A glutamate on one of the target's helices, met by lysine and tyrosine side chains from the antibody's light chain, was the most distinctive residue of this largely helical site. The target was a bacterial HepT-like domain-containing protein, and the binder an antibody Fv. No affinities were measured, so every structure and outcome here is a prediction.

Target sequence: MASHRSLSIVDFDNSHGYFRERILTEGKILVSIDILKQEVAFGLENLNKIYGNIETFAKLEVDPKIKISALTYECLGYYNAIEHLIIRFLKYLSIELPTGKFSHRDTLRQFDILLNKRNVAGFQETVIIITNLMAFRHVATKIYGFLIDADKLNAIVGDINIYHSEIEQLFCDLLDIF

Starting Fv: VH: QVQLVQSGAEVKKPGSSVKVSCKASGGFFNNPQFSWVRQAPGQGLEWMGWINPILGTTNYAQKFQGRVIITADESSNTAYMELNSLKSEDTAVYYCAKMIERSVLENGKYYTRFSSIWGQGTMVTVSS VL: DIVLTQTPLSLPVSLGDQASISCRSSQSLVDRNGKTYFHWYLQKPGQSPKLLIYKVSNRASGVPDRFSGSGSGTDFTLKISRVEAEDLGVYFCSQVDPLFTYTFGAGTKLELK

Structure prediction before any mutation:
């Protein structure tokens, strides 16, 4: 993005769908809808790559400790990719990103509020699953990998397999509102 | 093994408030959400609202908006439903409920199995 | 605003009969994603309600295969292939709208003749 570029600020509302742009030199960011579309497409591509790794690693015939470590890492990355997608929408809407001890929970809470305000169809079931992925990430980042409960990990892997398409669709549906 | 245990029956006067508790115990809950449903004597089921205790988000039925407050204490795995400005037509059994989700792998494909857990119900009688 | 109309309201049966319960929605229940959040519950005498069928046709955990759900759009059916004594009670249909609010049908009482 070019610094010092002269840009007009266009205030978009729901009735007109105005284009938003970022002005980097003033410490304010205006995000265009085309930039958001590109960022979401890239984020979904990354999410799909991680999903593919989870599918592949779940089928490996290797030492269970290796398999658990590989799947745990991919599941952490899966949640992180979702959160990065959420953050792109919050930034586009100029919503202040949560900070501090509960930043992940508060980020997901802001996403839930956004989906509700925009009447995104059927979002609550998907947000419930994302909440469980976040909770797993929180625990998994605080213990040694060999202490990961294999049954819990398998449940998370199962949830990702079942809900991956719905998670992608959730972000696509939200993007289509803008 | 997985249970929702509610607080005991209550008798209330019109214009007062009631707060019913619902404690979840005995297992892991994939779905953190608590729903509240009531049933007047001889009548059907009426949804009141739900809470996601992890996020603190709620949703209330239009009929109860402004009179119902649903809260939760994540640390004790307990949800609460408070109903204000009680009337005689609020006499009912009040249930809490949770959906239970399990992911299973069968024949190389993942499926979700759902069930529900309901509390035993709390009778609230509103009489003058 | 969505109304679920169950028919019949009372269904007398003999053990071993096939039973069929209908639920009609005032609006299509198919969401933007093609999903239909339509469920069946059973409340046995003196018990709390229990999920029987979720998302039109999926049996909840522990539900026998004599129960089946079908339908689409506005018309939904619950069938019991051979009624057993433990199946007696009140059956409720329910739906979840796009704002994730719930409504229930009035109930169908399955009872012995």
């Amino acid at each position: 993005m070019a610094s010092h570029r002269s840009l007009s600020i266009v205030d978009f509302d729901n009735s007109h769908g105005y284009f938003r742009e970022r002005i980097l030199t003033e410490g304010k960011i205006l995000v265009s809808i085309d930039i958001l579309k590109q960022e979401v497409a890239f984020g979904l591509e990354n999410l799909n790559k991680i999903y593919g790794n989870i599918e592949t690693f779940a089928k490996l015939e290797v030492d269970p400790k290796i398999k658990i470590s590989a799947l745990t890492y991919e599941c952490l990355g899966y949640y992180n990719a979702i959160e990065h997608l959420i953050i792109r929408f919050l930034k586009y809407l100029s919503i202040e990103l949560p900070t501090g001890k509960f930043s992940h929970r508060d980020t997901l809470r802001q996403f839930d509020i956004l989906l509700n305000k925009r009447n995104v169809a059927g979002f609550q079931e998907t947000v419930i699953i994302i909440t469980n992925l976040m909770a797993f990430r929180h625990v998994a980042t605080k213990i040694y990998g060999f202490l990961i409960d294999a049954d819990k990990l398998n449940a998370i892997v199962g949830d990702i397999n079942i809900y991956h398409s719905e998670i992608e669709q959730l972000f696509c549906d939200l993007l289509d509102i803008f | 093994q997985v249970q929702l245990v509610q607080s005991g029956a209550e008798v209330k006067k019109p214009g007062s408030s009631v707060k019913v508790s619902c404690k979840a115990s005995g297992g892991f809950f994939n779905n953190p959400q608590f729903s509240w449903v009531r049933q007047a004597p001889g009548q059907g089921l009426e949804w009141m609202g739900w809470i996601n205790p992890i996020l603190g988000t709620t949703n209330y039925a239009q009929k109860f908006q402004g009179r119902v407050i649903i809260t939760a204490d994540e640390s004790s795995n307990t949800a609460y439903m408070e109903l204000n400005s009680l009337k005689s037509e609020d006499t009912a059994v009040y249930y809490c409920a949770k959906m239970i989700e399990r992911s299973v792998l069968e024949n190389g494909k993942y499926y979700t199995r759902f069930s529900s857990i309901w509390g035993q119900g709390t009778m609230v009688t509103v009489s003058s | 605003d969505i109304v679920l109309t169950q028919t019949p309201l009372s269904l007398p049966v003999s053990l071993g009969d096939q039973a069929s319960i209908s639920c009609r929605s005032s609006q299509s229940l198919v969401d933007r994603n093609g999903k239909t959040y339509f469920h069946w519950y059973l409340q046995k005498p003196g018990q709390s309600p229990k999920l029987l069928i979720y998302k039109v046709s999926n049996r909840a955990s522990g539900v026998p295969d004599r129960f089946s759900g079908s339908g689409s759009g506005t018309d939904f059916t619950l069938k019991i292939s051979r009624v057993e004594a433990e199946d007696l009670g009140v059956y409720f249909c329910s739906q979840v709208d796009p704002l994730f609010t719930y409504t229930f049908g009035a109930g169908t009482k399955l009872e012995l003749k």

Numbering runs sequentially along each chain. Binder residues are marked VH or VL, and unmarked residues, such as that glutamate, Glu125, are the target's. Each mutant was compared with the parent sequence, meaning the best design up to that point.

VH L55S replaced a CDR-H2 leucine that lay against Leu108 and made a backbone hydrogen bond to Arg109. With this swap, the binder was predicted to bind far less tightly. No reliable pose emerged. Serine keeps the backbone but gives up the hydrophobic bulk, so the contact with Leu108 probably mattered.

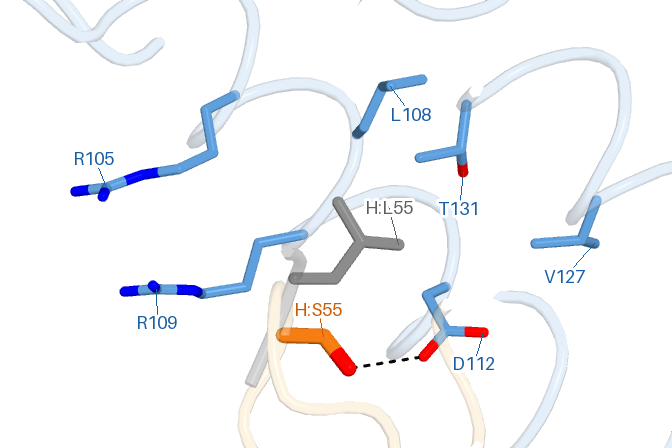
VH L55S near Leu108 and Arg109, with the old side chain in gray, the new one in orange and target residues in blue. These views use one predicted model apiece and draw its polar contacts as dashes; the text goes by what most predictions agree on, which may be fewer bonds.

VH S103Y changed a CDR-H3 serine that sat against Gly158 and hydrogen-bonded to Asp159. The swap seemed to hurt predicted binding. The tyrosine found no lasting contact, VH Tyr110 left Asn161 and Ile162, and VL Lys35 lost its salt bridge to Glu125. A rigid ring may have been hard to seat against this helix.

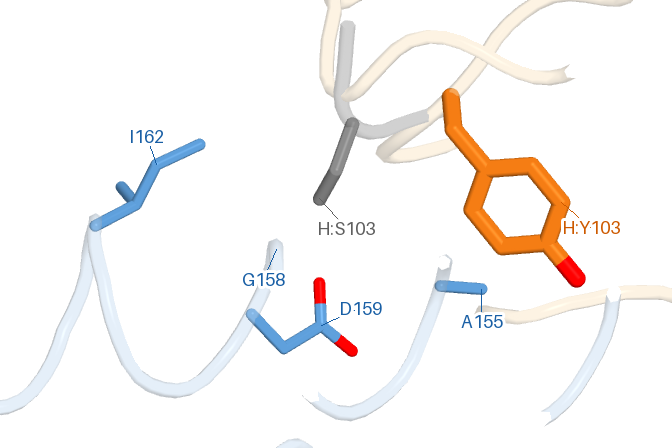
VH S103Y beside Gly158, Asp159 and Ile162.

VH S103R/VL R32N revisited that serine and also replaced a CDR-L1 arginine resting on Ala121 and Asp173. Predicted binding was better than that of the parent sequence, and both swaps were carried forward. VH Arg103 formed a salt bridge with Asp159 and lay along Gly158 and Ile162, while VL Asn32 touched only Ala121. VH Glu101 also no longer sat close to the like-charged Asp159. A flexible cation suits an acidic partner, though neither swap was tested alone.

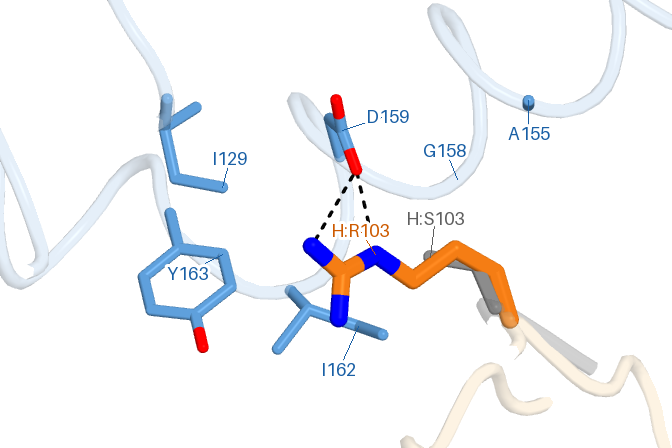
VH S103R with Gly158, Asp159 and Ile162.

VH N52D/G56M altered CDR-H2 residues that only grazed Thr131 and Arg109, respectively. This mutant was predicted to bind far less tightly, and it could not be placed on the target with confidence. Asparagine and glycine often shape turns, so either swap may have distorted the loop.

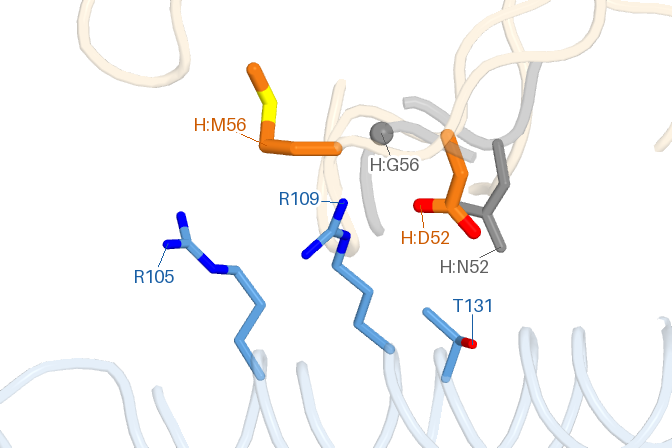
VH N52D/G56M near Arg105, Arg109 and Thr131.

VL N32K replaced the newly introduced asparagine next to Ala121. It seemed to help binding in the model and joined the parent sequence. The lysine formed a salt bridge with Asp173, and VL Phe100 settled against Glu125, although VL Lys55 lost its bridge to that glutamate. The new ion pair was the likely gain: asparagine is short and neutral, and the original arginine had touched Asp173 without pairing with it.

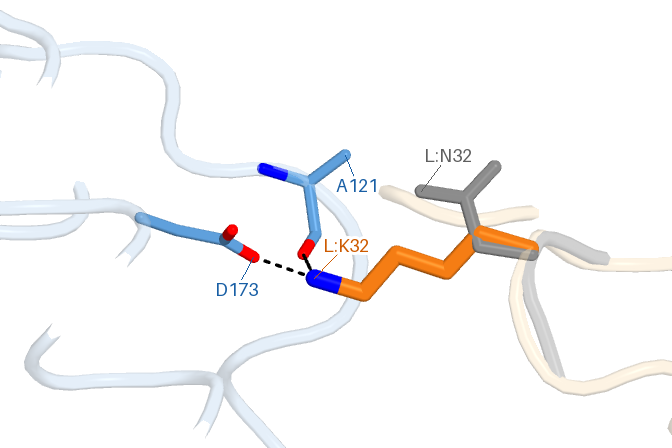
VL N32K with Ala121 and Asp173, the old binder laid onto the new pose.

VH N30R changed a CDR-H1 asparagine that hydrogen-bonded to Asp159 and made a backbone hydrogen bond to Asn132. Computed binding was far worse than the parent's. Yet the arginine kept the backbone bond, touched Ala155 and formed a salt bridge with Asp159, so the contacts do not explain the loss.

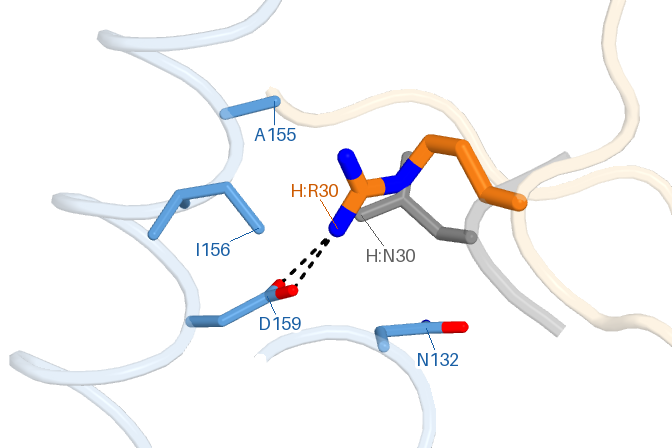
VH N30R among Asn132, Ala155 and Asp159.

VH F28E/Y111F replaced a CDR-H1 phenylalanine lying on Lys152 and Ala155, and a CDR-H3 tyrosine that brushed Ile162. The binder was predicted to bind about as tightly as before, and the parent was kept. VH Glu28 made no stable contact, even with Lys152, and VH Phe111 still only brushed Ile162. Both positions looked peripheral.

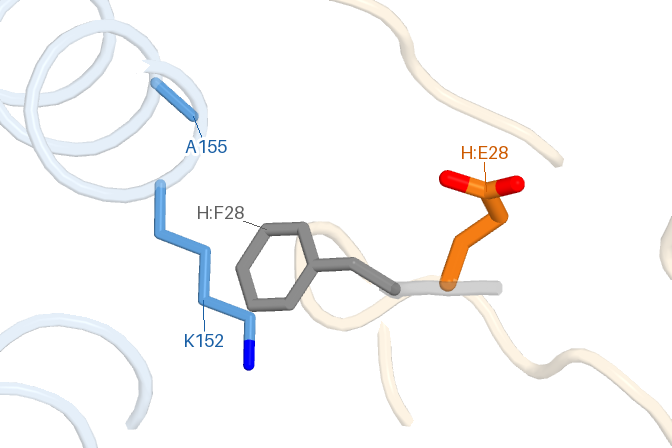
VH F28E beside Lys152 and Ala155.

VH P32L/I54V changed a CDR-H1 proline in slight contact with Ile128 and Asn132, and a CDR-H2 isoleucine seated on Thr131. The pair seemed to hurt predicted binding badly, leaving no trustworthy pose. Losing the proline could have loosened its loop, and valine offers Thr131 less surface, but the effects could not be separated.

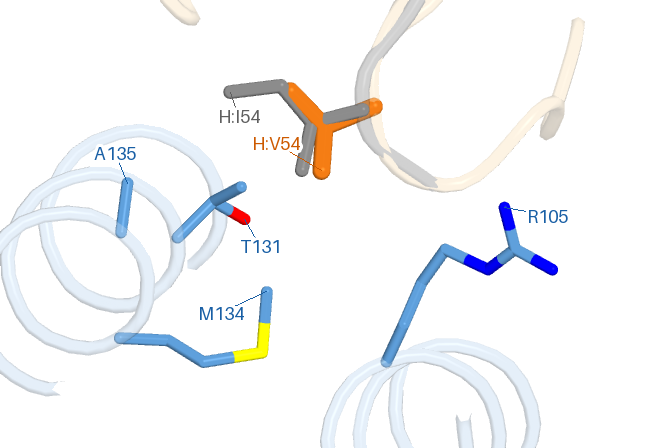
VH I54V near Thr131, Met134 and Ala135.

VH N52Q lengthened the asparagine at the edge of Thr131 by a methylene. Modelled binding was far worse than the parent's. The glutamine still scarcely reached Thr131, but VH Asn31 came off Ile128, VH Trp50 off Gln124 and VH Thr57 off Asp112. This suggested that the asparagine's job was to hold the surrounding loops in place.

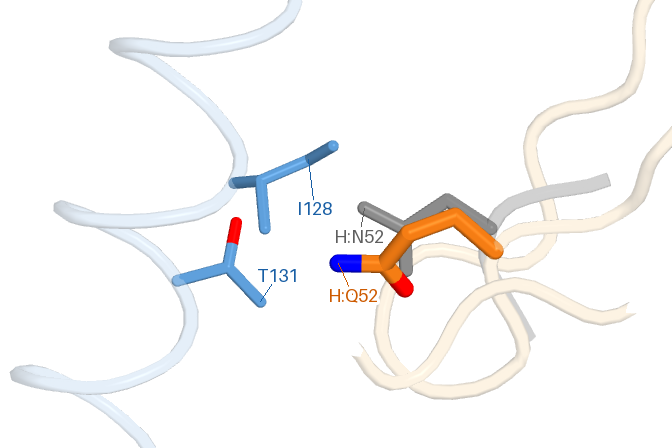
VH N52Q near Ile128 and Thr131.

VL Y37M removed a CDR-L1 tyrosine that leaned on Glu125 and hydrogen-bonded to it. With this swap, the binder appeared in the model to bind about as tightly, and the parent stayed. Methionine made no persistent contact, so the tyrosine's bond seemed dispensable, perhaps because VL Lys35 already paired with that carboxylate.

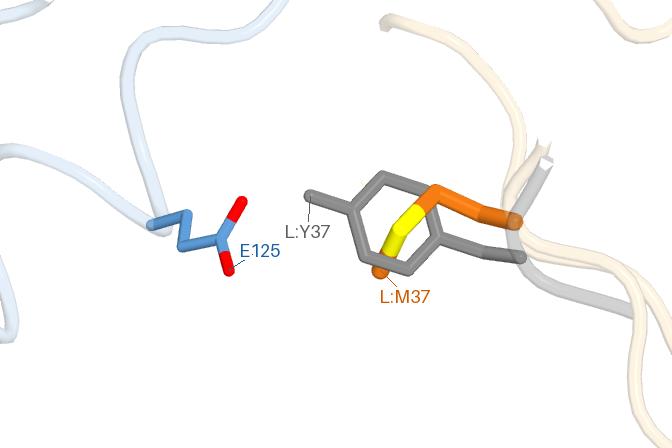
VL Y37M beside Glu125.

VH L55F/G56E changed the leucine on Leu108 and the adjacent glycine that skimmed Arg109. These swaps seemed very damaging to predicted binding. No credible pose was found, despite the apparent charge match between glutamate and Arg109. The ring may have been too bulky, or the turn may have needed its glycine.

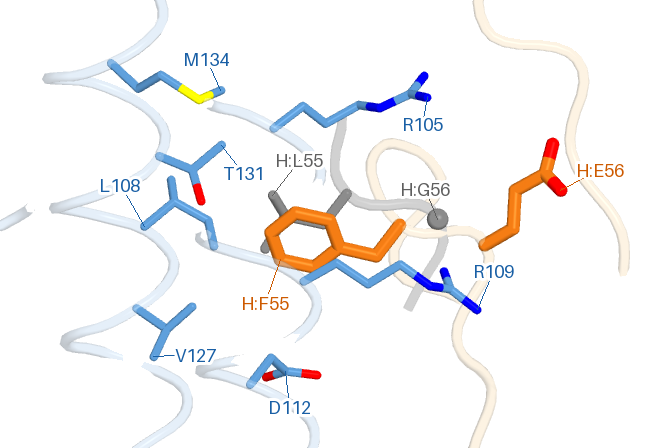
VH L55F/G56E near Leu108, Arg109 and Asp112.

VH L55I/Y110K paired an isomer of that leucine with the replacement of a CDR-H3 tyrosine spread across Gly158, Asn161 and Ile162. Predicted binding was far worse than the parent's, and the complex had no well-defined pose. Glycine leaves a flat patch on a helix, which a ring would probably cover better than lysine could.

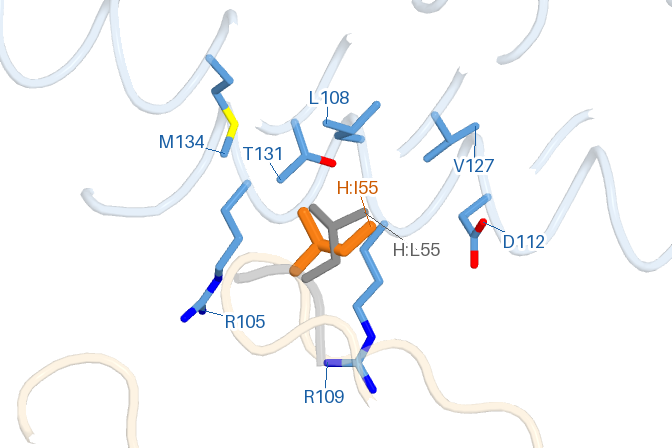
VH L55I near Leu108, Arg109 and Val127.

VH L55I/VL K35T combined the same swap beside Leu108 with the removal of a CDR-L1 lysine salt-bridged to Glu125 and Glu166. The mutant was predicted to bind less tightly. VH Ile55 kept the backbone bond to Arg109 and touched Arg105, Leu108 and Asp112. VL Thr35 made no regular contact, and VL Tyr37 and VL Phe100 stopped pressing on Glu125. The lost salt bridges were a plausible cause, though not an isolated one. Since isoleucine allowed a pose here, VH Y110K probably contributed to the previous mutant's larger loss.

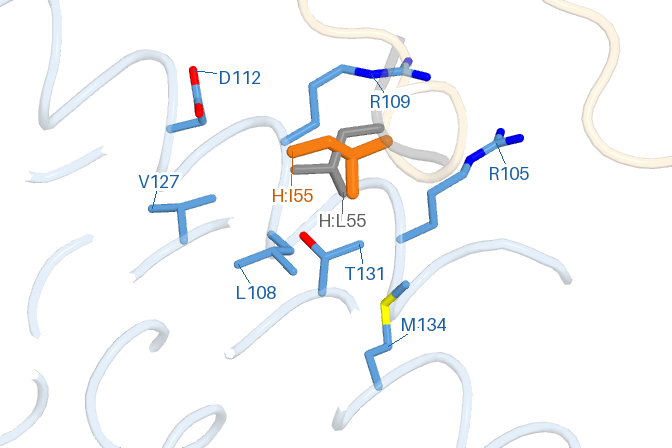
VH L55I with Arg105, Leu108, Arg109 and Asp112.

VH Q33L/VL L99D changed a CDR-H1 glutamine resting on Ile128 and a CDR-L3 leucine with a backbone hydrogen bond to Gln124. The pair seemed to help predicted binding and became the parent sequence. VH Leu33 stayed on Ile128, now joined by VH Pro32. VL Asp99 hydrogen-bonded to the backbone of Gly122, Phe123 and Gln124, where a loop runs into a helix. Carboxylates are well suited to the free amides at a helix start, as leucine is to an isoleucine neighbour, so either swap could have contributed. The gain came even though VL Asp31 moved close to the like-charged Glu125.

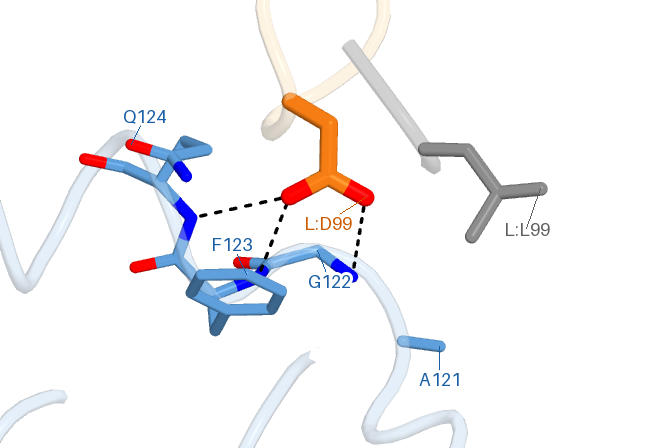
VL L99D with Gly122, Phe123 and Gln124, the old binder laid onto the new pose.

VL Y37Q/D99S replaced the tyrosine on Glu125 and the aspartate bound to that stretch of backbone. Computed binding was far worse than the parent's. VL Gln37 still hydrogen-bonded to Glu125, but VL Ser99 hardly reached Gln124, and CDR-H3 shifted, with VH Arg102 taking Asp159 from VH Arg103. Because methionine had been tolerated at VL position 37, losing the aspartate was the likelier cause.

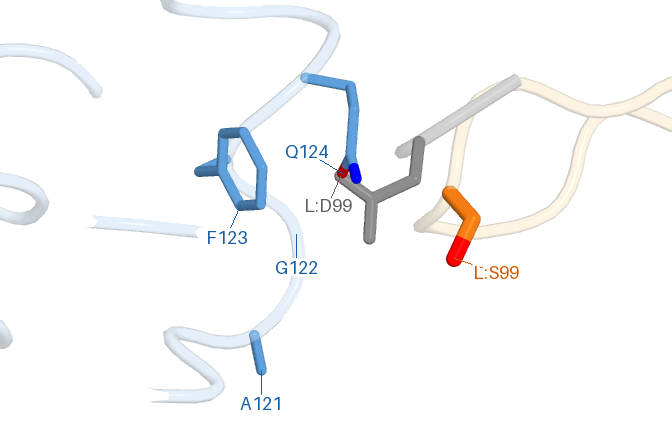
VL D99S beside Gly122, Phe123 and Gln124.

VH E101N/Y110W changed a CDR-H3 glutamate that grazed Tyr163 and the tyrosine over Gly158, Asn161 and Ile162. The binder was predicted to bind about as tightly, so neither swap was kept. VH Asn101 had no steady partner, while VH Trp110 covered the same patch and extended to Val157. Either aromatic ring seemed to serve.

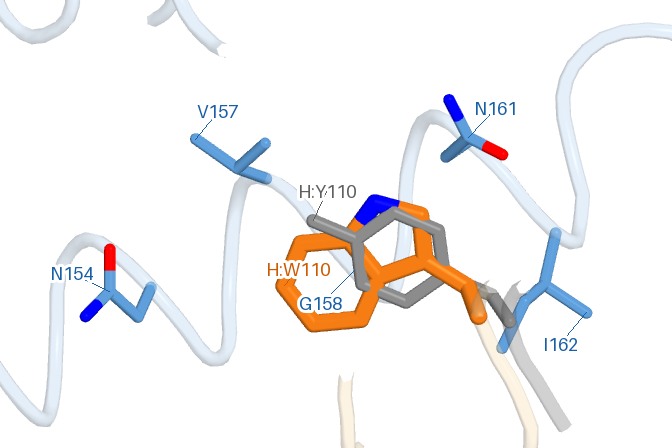
VH Y110W over Val157, Gly158, Asn161 and Ile162.

VH F28L/L55R replaced the phenylalanine on Lys152 and the leucine on Leu108. The swaps seemed to hurt modelled binding severely, and no dependable pose remained. VH position 28 had tolerated glutamate, so suspicion fell on the arginine, which would bring positive charge to a hydrophobic contact flanked by Arg105 and Arg109.

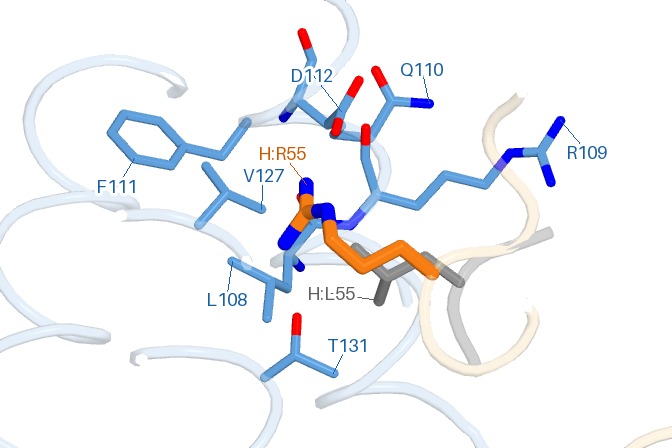
VH L55R near Leu108, Arg109 and Asp112, the mutant laid onto the earlier design's pose.

The best design overall carried VH Q33L/S103R and VL R32K/L99D. It was predicted to bind far better than the starting Fv, with a confidently modelled interface.

Final Fv: VH: QVQLVQSGAEVKKPGSSVKVSCKASGGFFNNPLFSWVRQAPGQGLEWMGWINPILGTTNYAQKFQGRVIITADESSNTAYMELNSLKSEDTAVYYCAKMIERRVLENGKYYTRFSSIWGQGTMVTVSS VL: DIVLTQTPLSLPVSLGDQASISCRSSQSLVDKNGKTYFHWYLQKPGQSPKLLIYKVSNRASGVPDRFSGSGSGTDFTLKISRVEAEDLGVYFCSQVDPDFTYTFGAGTKLELK

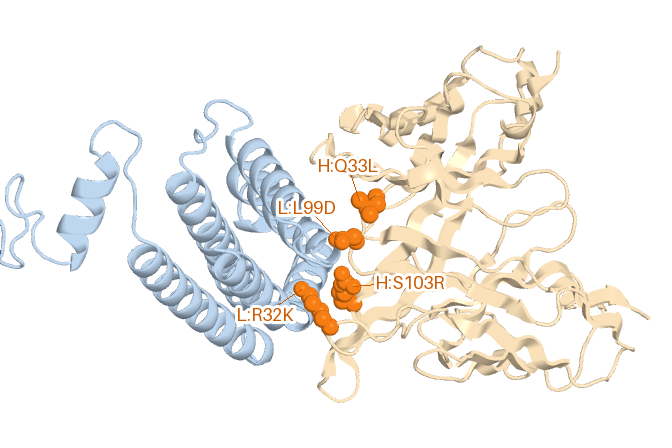
The final complex, with the target in pale blue, the binder in pale orange and side chains that differ from the start as orange spheres.

Against this target, the predictions favored hydrophobic side chains at VH Leu55 for Leu108 and VH Leu33 for Ile128, and an aromatic ring at VH position 110 over Gly158. They favored long cations facing the acidic residues: VH Arg103 at Asp159, VL Lys32 at Asp173, and VL Lys35 between Glu125 and Glu166. A short carboxylate, VL Asp99, suited the backbone from Gly122 to Gln124. Several of these preferences rested on paired swaps and are correspondingly less certain. VH positions 28, 101 and 111 and VL position 37 appeared permissive. The predictions argued against remodelling CDR-H2, even where it scarcely met the target, as at VH Asn52. They also disfavored a small polar or positively charged residue at VH position 55, tyrosine at VH position 103, and arginine in place of VH Asn30, however attractive its salt bridge looked.